The target is MsrA from Actinomycetes, a peptide-methionine (S)-S-oxide reductase, which repairs oxidized methionine in proteins. Its binding site is a mostly helical surface with a hydrophobic center and a charged rim.

The target sequence, which may be one domain of the protein: MFGTHHTTKLPPSEALPGRPGPLLDPSDRNAVFGTPLLGPYPEGSDVAEFGVDCFWGGEAQFWNLPGVWTTVAGFQGGHTPNPIADEILSHRTGHTEAVRVVYDPRETSYEELLVVFWRNENPTRRIDMRGHGRSAIFTRDSGQAARATASRDALQRELDRRRKDPITTEILSAEEFPFYPAELRHQQHLAGRRARA

The starting design, an 82-residue minibinder: GLSEEDQKLFERLLKLLKQMRRIRKAEKEEKEEDDDEEDELLDIIDQVLAVHLAEQQGASPEAREALEKAVKEEIEEEKEEE

Co-folded model of the target and the binder:
């Protein structure tokens, strides 16, 4: 009874209406890097976007990689534009928690970000298809789609050899499913721990 | 032996992997967590994706084989220290 587990996604017609503008202000900055959360991002940078179980830890995993310029915690994969976190928790937006990583491709490759992602998401975990903690890779072009798929297929082949459960991570188009930044209070939540001795 | 390009790629990827494994080990010790199934999955991921990453960056078959062997040795050394 408790913890209903859905095998199908929320229909668009059932999604909350959301709102027209972003929840962040253009002056809002990443607490770790001091960089603008909404951009503009540096010329020549790339962007990678991942659905995660929890975006607090999910964004922090990228902070120590060379070439990462900023991270943004947000919501992706659903229907409701510019959702707030309470709407996400109601499971009526279709979104999962997600992280945007802005990086210099001359210093860090997309494949290195994929390794970090795969290591920090249990790729075979059961996913509630209406839940807010779904594992996903949101690909921003055909190049990312091919590279993300290749990484999943390589991992899946070895998991199959070892008779492990199948990968449950979705690979989805970021063009079809745009990223929406979360409220400022959720950005770099784990950075507030730097006061510890 | 490996070409100069392959040697640099090998060393860079192995260093990255070792750093991530050290961070994970420290986090487990701080939280006093132990999950043998999660550890096994991470070992699989590291072995597969290190080689896959090298392949995507143009590593020779020899470099990929050398990296695969080095990753397995690192994992086995960690188990012997436990």

The binder's second helix lays Ile45, Val48 and Leu49 across a patch formed by the target's Val115, Trp118 and Leu155. Both this helix and the first also meet the target's Glu112 and Arg119. Each round edits the working design, meaning the best binder so far. However believable they look, all structures and binding effects here are computed, not measured.

What happens when the first round changes leucine 49 to isoleucine? The variant scores level with the working design, and the edit is not kept. Isoleucine still rests on the target's Val115 and Trp118 and also reaches Ser151 and Leu155. Either branched hydrocarbon seems to suit this patch, and the added contacts bring no predicted benefit.

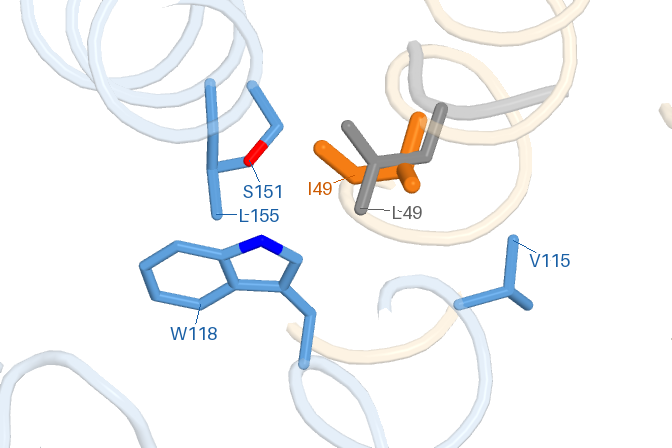
Leucine 49 to isoleucine near the target's Val115, Trp118, Ser151 and Leu155, with the old side chain gray, the new one orange and target residues blue. Only one of the repeated predictions is pictured each time, with dashes for its possible hydrogen bonds; some don't hold up in repeat predictions, and the text doesn't count them.

How about leucine 16 to valine, leucine 53 to glutamate and glutamine 56 to aspartate? The predicted effect is strongly negative, so the set is dropped. The original residues lie against the target's acidic pair, Glu111 and Glu112. The variant cannot be placed reliably, leaving its contacts unknown, but putting more negative charge beside those glutamates plausibly causes repulsion.

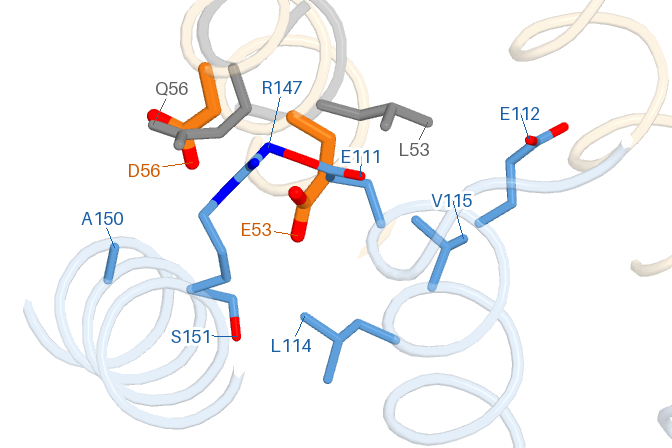
Leucine 53 to glutamate and glutamine 56 to aspartate, with target residues including Glu111, Glu112 and Arg147.

What follows from changing leucine 41 to lysine, aspartate 46 to serine and leucine 53 to methionine? This variant scores far below the working design. Position 41 trades packing against the target's Asn122 and Pro123 for hydrogen bonds to Asn122 and Thr124, while Met53 keeps leucine's partners. At position 46, a salt bridge to the target's Arg119 becomes a hydrogen bond. Losing that charge pairing may be costly, though this round cannot separate the edits.

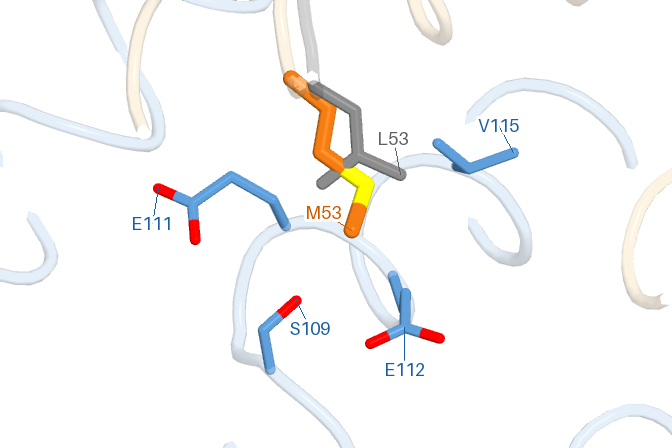
Leucine 53 to methionine beside the target's Ser109, Glu111, Glu112 and Val115.

What if a round combines methionine 20 to glutamate, aspartate 46 to tryptophan and histidine 52 to threonine? Together they are predicted to impair binding severely, and no dependable model of the complex emerges. In the working design, Met20 covers the target's Val116 and Arg119, Asp46 pairs with that arginine, and His52 lies along the target's Ala150, Ser151 and Ala154. Charge beside a valine, a lost salt bridge or reduced packing could each contribute.

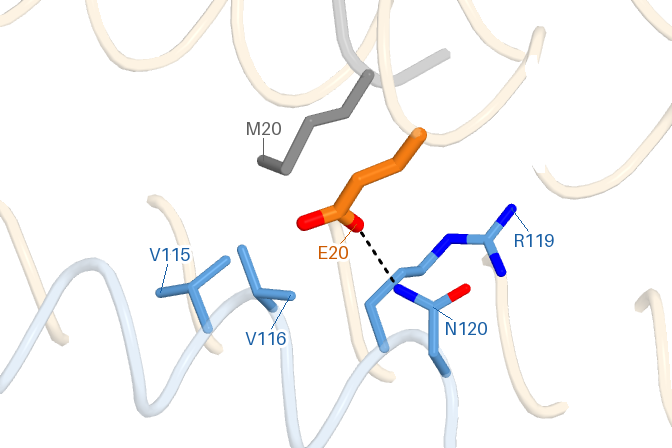
Methionine 20 to glutamate near the target's Val115, Val116, Arg119 and Asn120.

Does changing arginine 12 to histidine matter? The predicted effect is about neutral, and arginine stays. This first-helix residue exchanges its salt bridge with the target's Glu112 for a hydrogen bond and packing against the same glutamate, which apparently compensate.

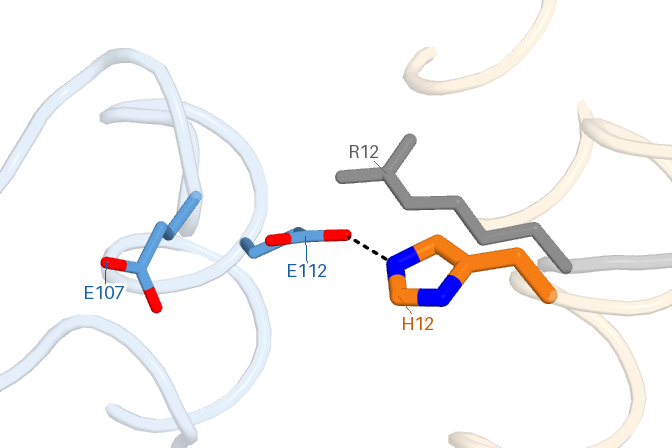
Arginine 12 to histidine with the target's Glu107 and Glu112.

How does the binder fare with arginine 12 to leucine, isoleucine 45 to leucine and leucine 49 to tyrosine? It scores far below the working design, and its placement is uncertain. Ile45 and Leu49 normally sit against the target's Trp118, where altered branching or a bulky ring might fit poorly. Leucine at position 12 also cannot offer the target's Glu112 the polar partner that arginine or histidine does.

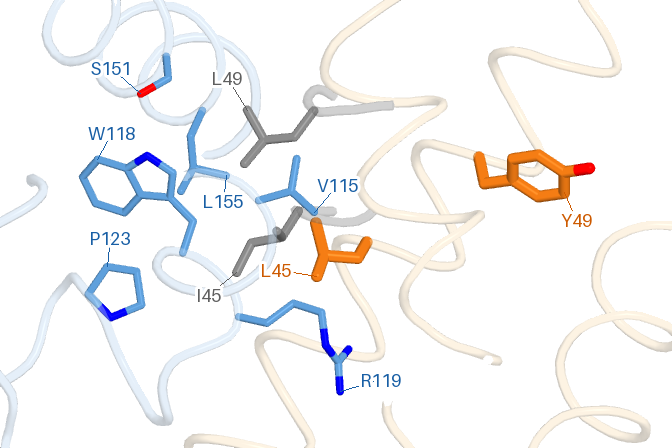
Isoleucine 45 to leucine and leucine 49 to tyrosine, with target residues including Val115, Trp118 and Leu155.

What comes of isoleucine 45 to glutamine, leucine 53 to asparagine and glutamine 56 to asparagine? The predicted effect is negative, and none is kept. Gln45 still touches the target's Pro123 and Leu155 but loses Trp118 and Arg119. Both asparagines hydrogen-bond to the target's Glu111, while position 53 gives up its contact with Glu112. The new polar bonds may not repay the lost hydrophobic packing.

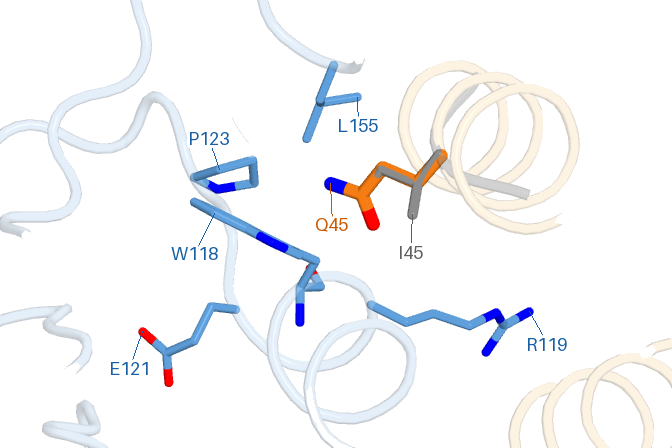
Isoleucine 45 to glutamine among the target's Trp118, Arg119, Pro123 and Leu155.

Where do leucine 16 to valine, arginine 24 to phenylalanine and glutamate 40 to lysine lead? They are predicted to impair binding greatly. The shorter Val16 only grazes the target's Leu65 and Glu112, whereas leucine rests against that glutamate. Position 24, previously without a stable partner, just brushes the target's Arg119. Lys40 loses the salt bridge to the target's Lys164, although the binder's Glu37 takes it over. Looser packing and the charge reversal are both possible causes.

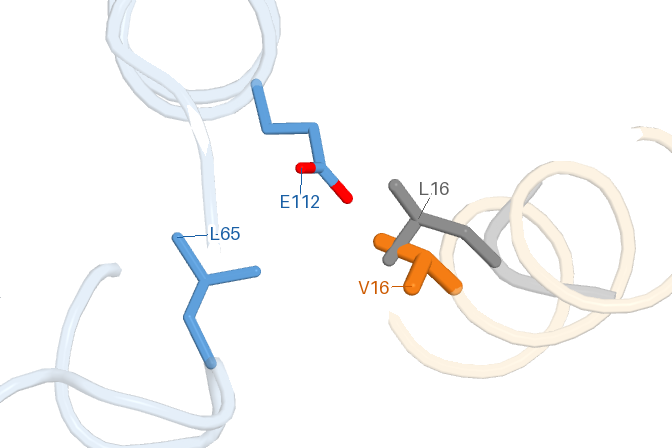
Leucine 16 to valine beside the target's Leu65 and Glu112.

What about methionine 20 to leucine, leucine 41 to methionine and leucine 42 to asparagine? This variant scores above the working design and replaces it, carrying all three edits forward. Leu20 preserves the contacts with the target's Val116 and Arg119, and Asn42 still lies against that arginine. Met41 keeps the target's Pro123 and swaps Asn122 for Leu159. A flexible side chain finding a more hydrophobic neighbor could help, but no edit can take the credit alone.

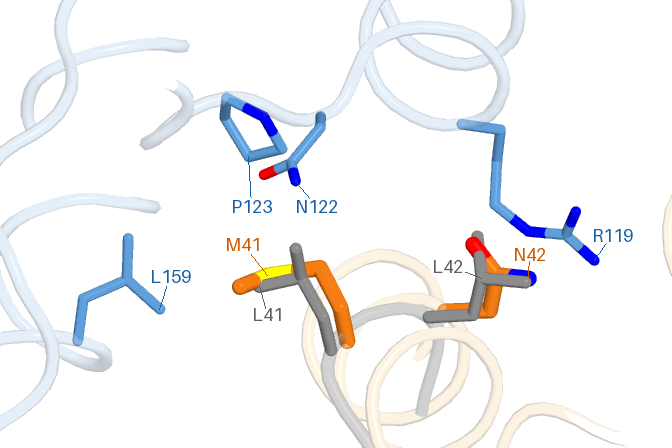
Leucine 41 to methionine and leucine 42 to asparagine, with the target's Arg119, Asn122, Pro123 and Leu159.

How does this design respond to leucine 20 to tyrosine, arginine 24 to aspartate and histidine 52 to tyrosine? The set is predicted to impair binding and is discarded. Tyr20 keeps leucine's partners and adds a hydrogen bond to the backbone of the target's Gln61. Tyr52 bonds to the target's backbone at Arg147 and gains Glu111 while losing Ala154. Position 24 remains marginal. These contacts do not readily explain the decline.

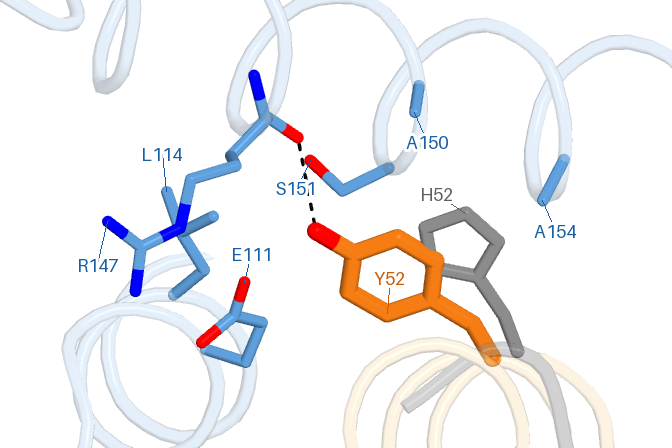
Histidine 52 to tyrosine, with target residues including Glu111, Arg147, Ala150 and Ala154.

What does aspartate 34 to asparagine do? Predicted binding is essentially unchanged, so the edit is left behind. This binder loop position has no lasting contact with the target in either form, which probably explains why its charge matters little.

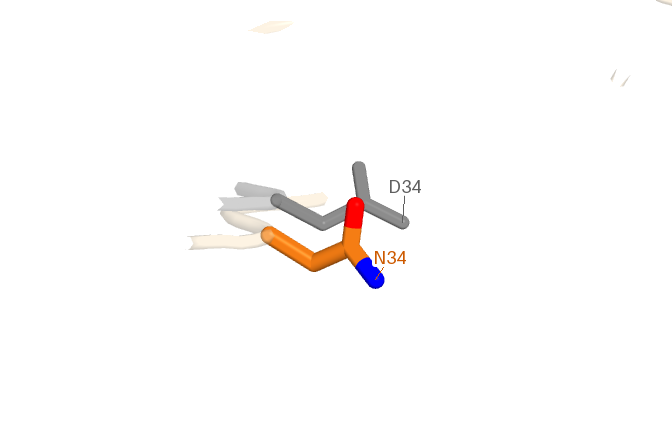
Aspartate 34 to asparagine, with no target residue near enough to be drawn.

What results from leucine 16 to valine, isoleucine 44 to tryptophan and isoleucine 45 to threonine? The predicted effect is sharply negative, with no trustworthy bound arrangement. In the working design, Ile44 fits against the target's Glu158, Leu159 and Arg162, and Ile45 against its Trp118, Arg119 and Leu155. Tryptophan may crowd the former surface, threonine may cover the latter poorly, and shortening position 16 could add to the cost.

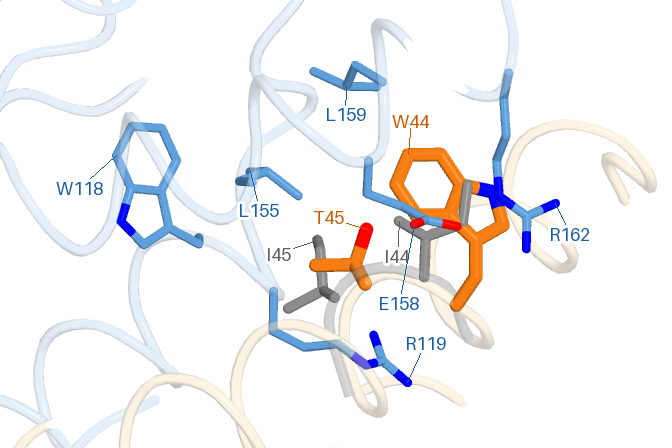
Isoleucine 44 to tryptophan and isoleucine 45 to threonine, with target residues including Trp118, Leu155, Glu158 and Arg162.

Does leucine 13 to tyrosine make a difference? It is predicted to improve binding and joins the working design. Like the leucine, this first-helix tyrosine leans on the target's Glu112. Elsewhere, the binder's Ala50 and Leu53 newly reach the target's Val115 and Ser151, respectively, and Gln56 hydrogen-bonds to the target's Glu111. Binder positions 44, 45 and 48 each lose some packing. The larger ring may help by shifting how the second helix settles.

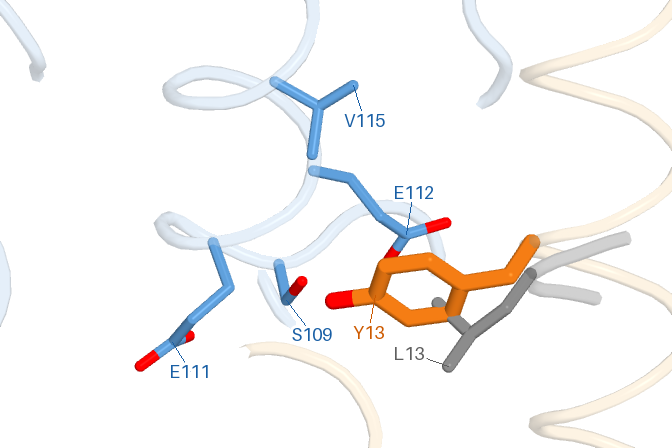
Leucine 13 to tyrosine near the target's Ser109, Glu111, Glu112 and Val115.

What if a round changes asparagine 42 to leucine, its starting identity? The variant scores about even with the working design, and asparagine remains. Both lie against the target's Arg119, and the hydrogen bond that Asn42 now makes there seems dispensable. This hints that the earlier gain owes more to position 20 or 41, although the binder has since changed.

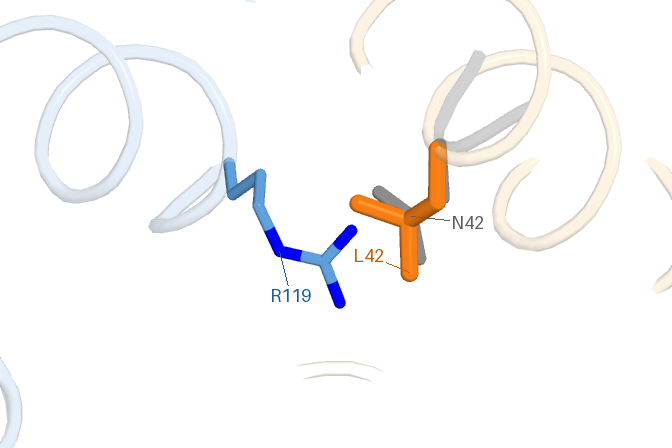
Asparagine 42 to leucine beside the target's Arg119.

How does aspartate 46 to asparagine turn out? It scores far below the working design, so aspartate stays. The salt bridge and packing with the target's Arg119 give way to a hydrogen bond. Because the two side chains are nearly the same size, this lone edit points to the negative charge as the important feature. That reading also fits the losses in the rounds placing serine or tryptophan here.

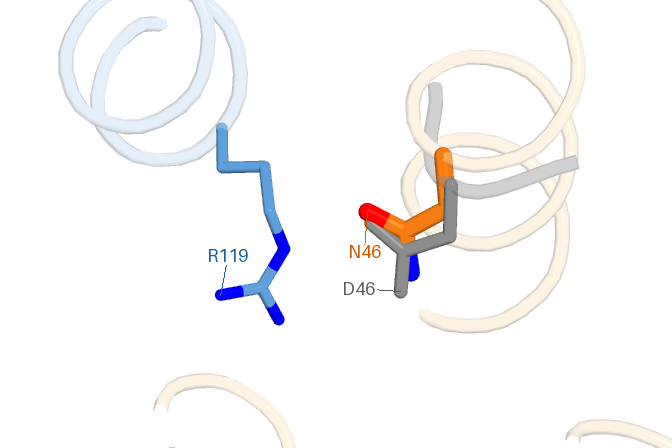
Aspartate 46 to asparagine beside the target's Arg119.

The best design overall carries leucine 13 to tyrosine, methionine 20 to leucine, leucine 41 to methionine and leucine 42 to asparagine. It scores far above the start, and its interface is modelled with confidence.

Its sequence: GLSEEDQKLFERYLKLLKQLRRIRKAEKEEKEEDDDEEDEMNDIIDQVLAVHLAEQQGASPEAREALEKAVKEEIEEEKEEE

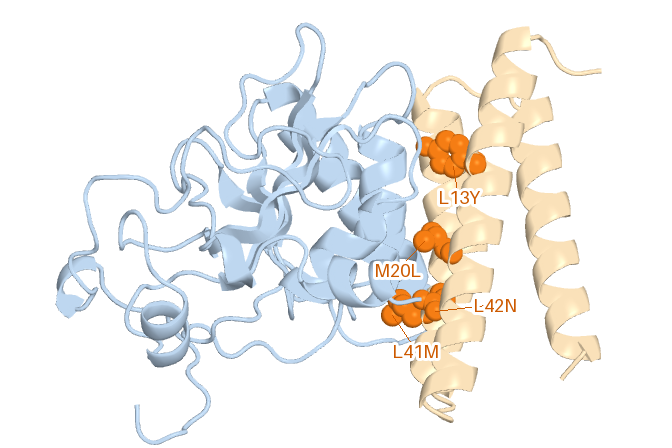
The whole final complex, with the target pale blue, the binder pale orange and side chains that differ from the start as orange spheres.

Against this target, the predictions most clearly favor a negatively charged aspartate at binder position 46, paired with the target's Arg119, and a tyrosine at position 13, against its Glu112. They also favor medium-sized hydrophobic side chains at binder positions 16, 20, 41, 44, 45, 49 and 53, though that evidence comes mostly from combined edits. There is room for arginine or histidine at 12, asparagine or leucine at 42, and leucine or isoleucine at 49. The clearest thing to avoid is neutralizing position 46. Less certainly, the predictions disfavor acidic residues facing the target's Glu111 and Glu112, lysine facing its Lys164, polar replacements for the binder's Ile45, and large aromatic rings at binder positions 20, 44, 49 and 52.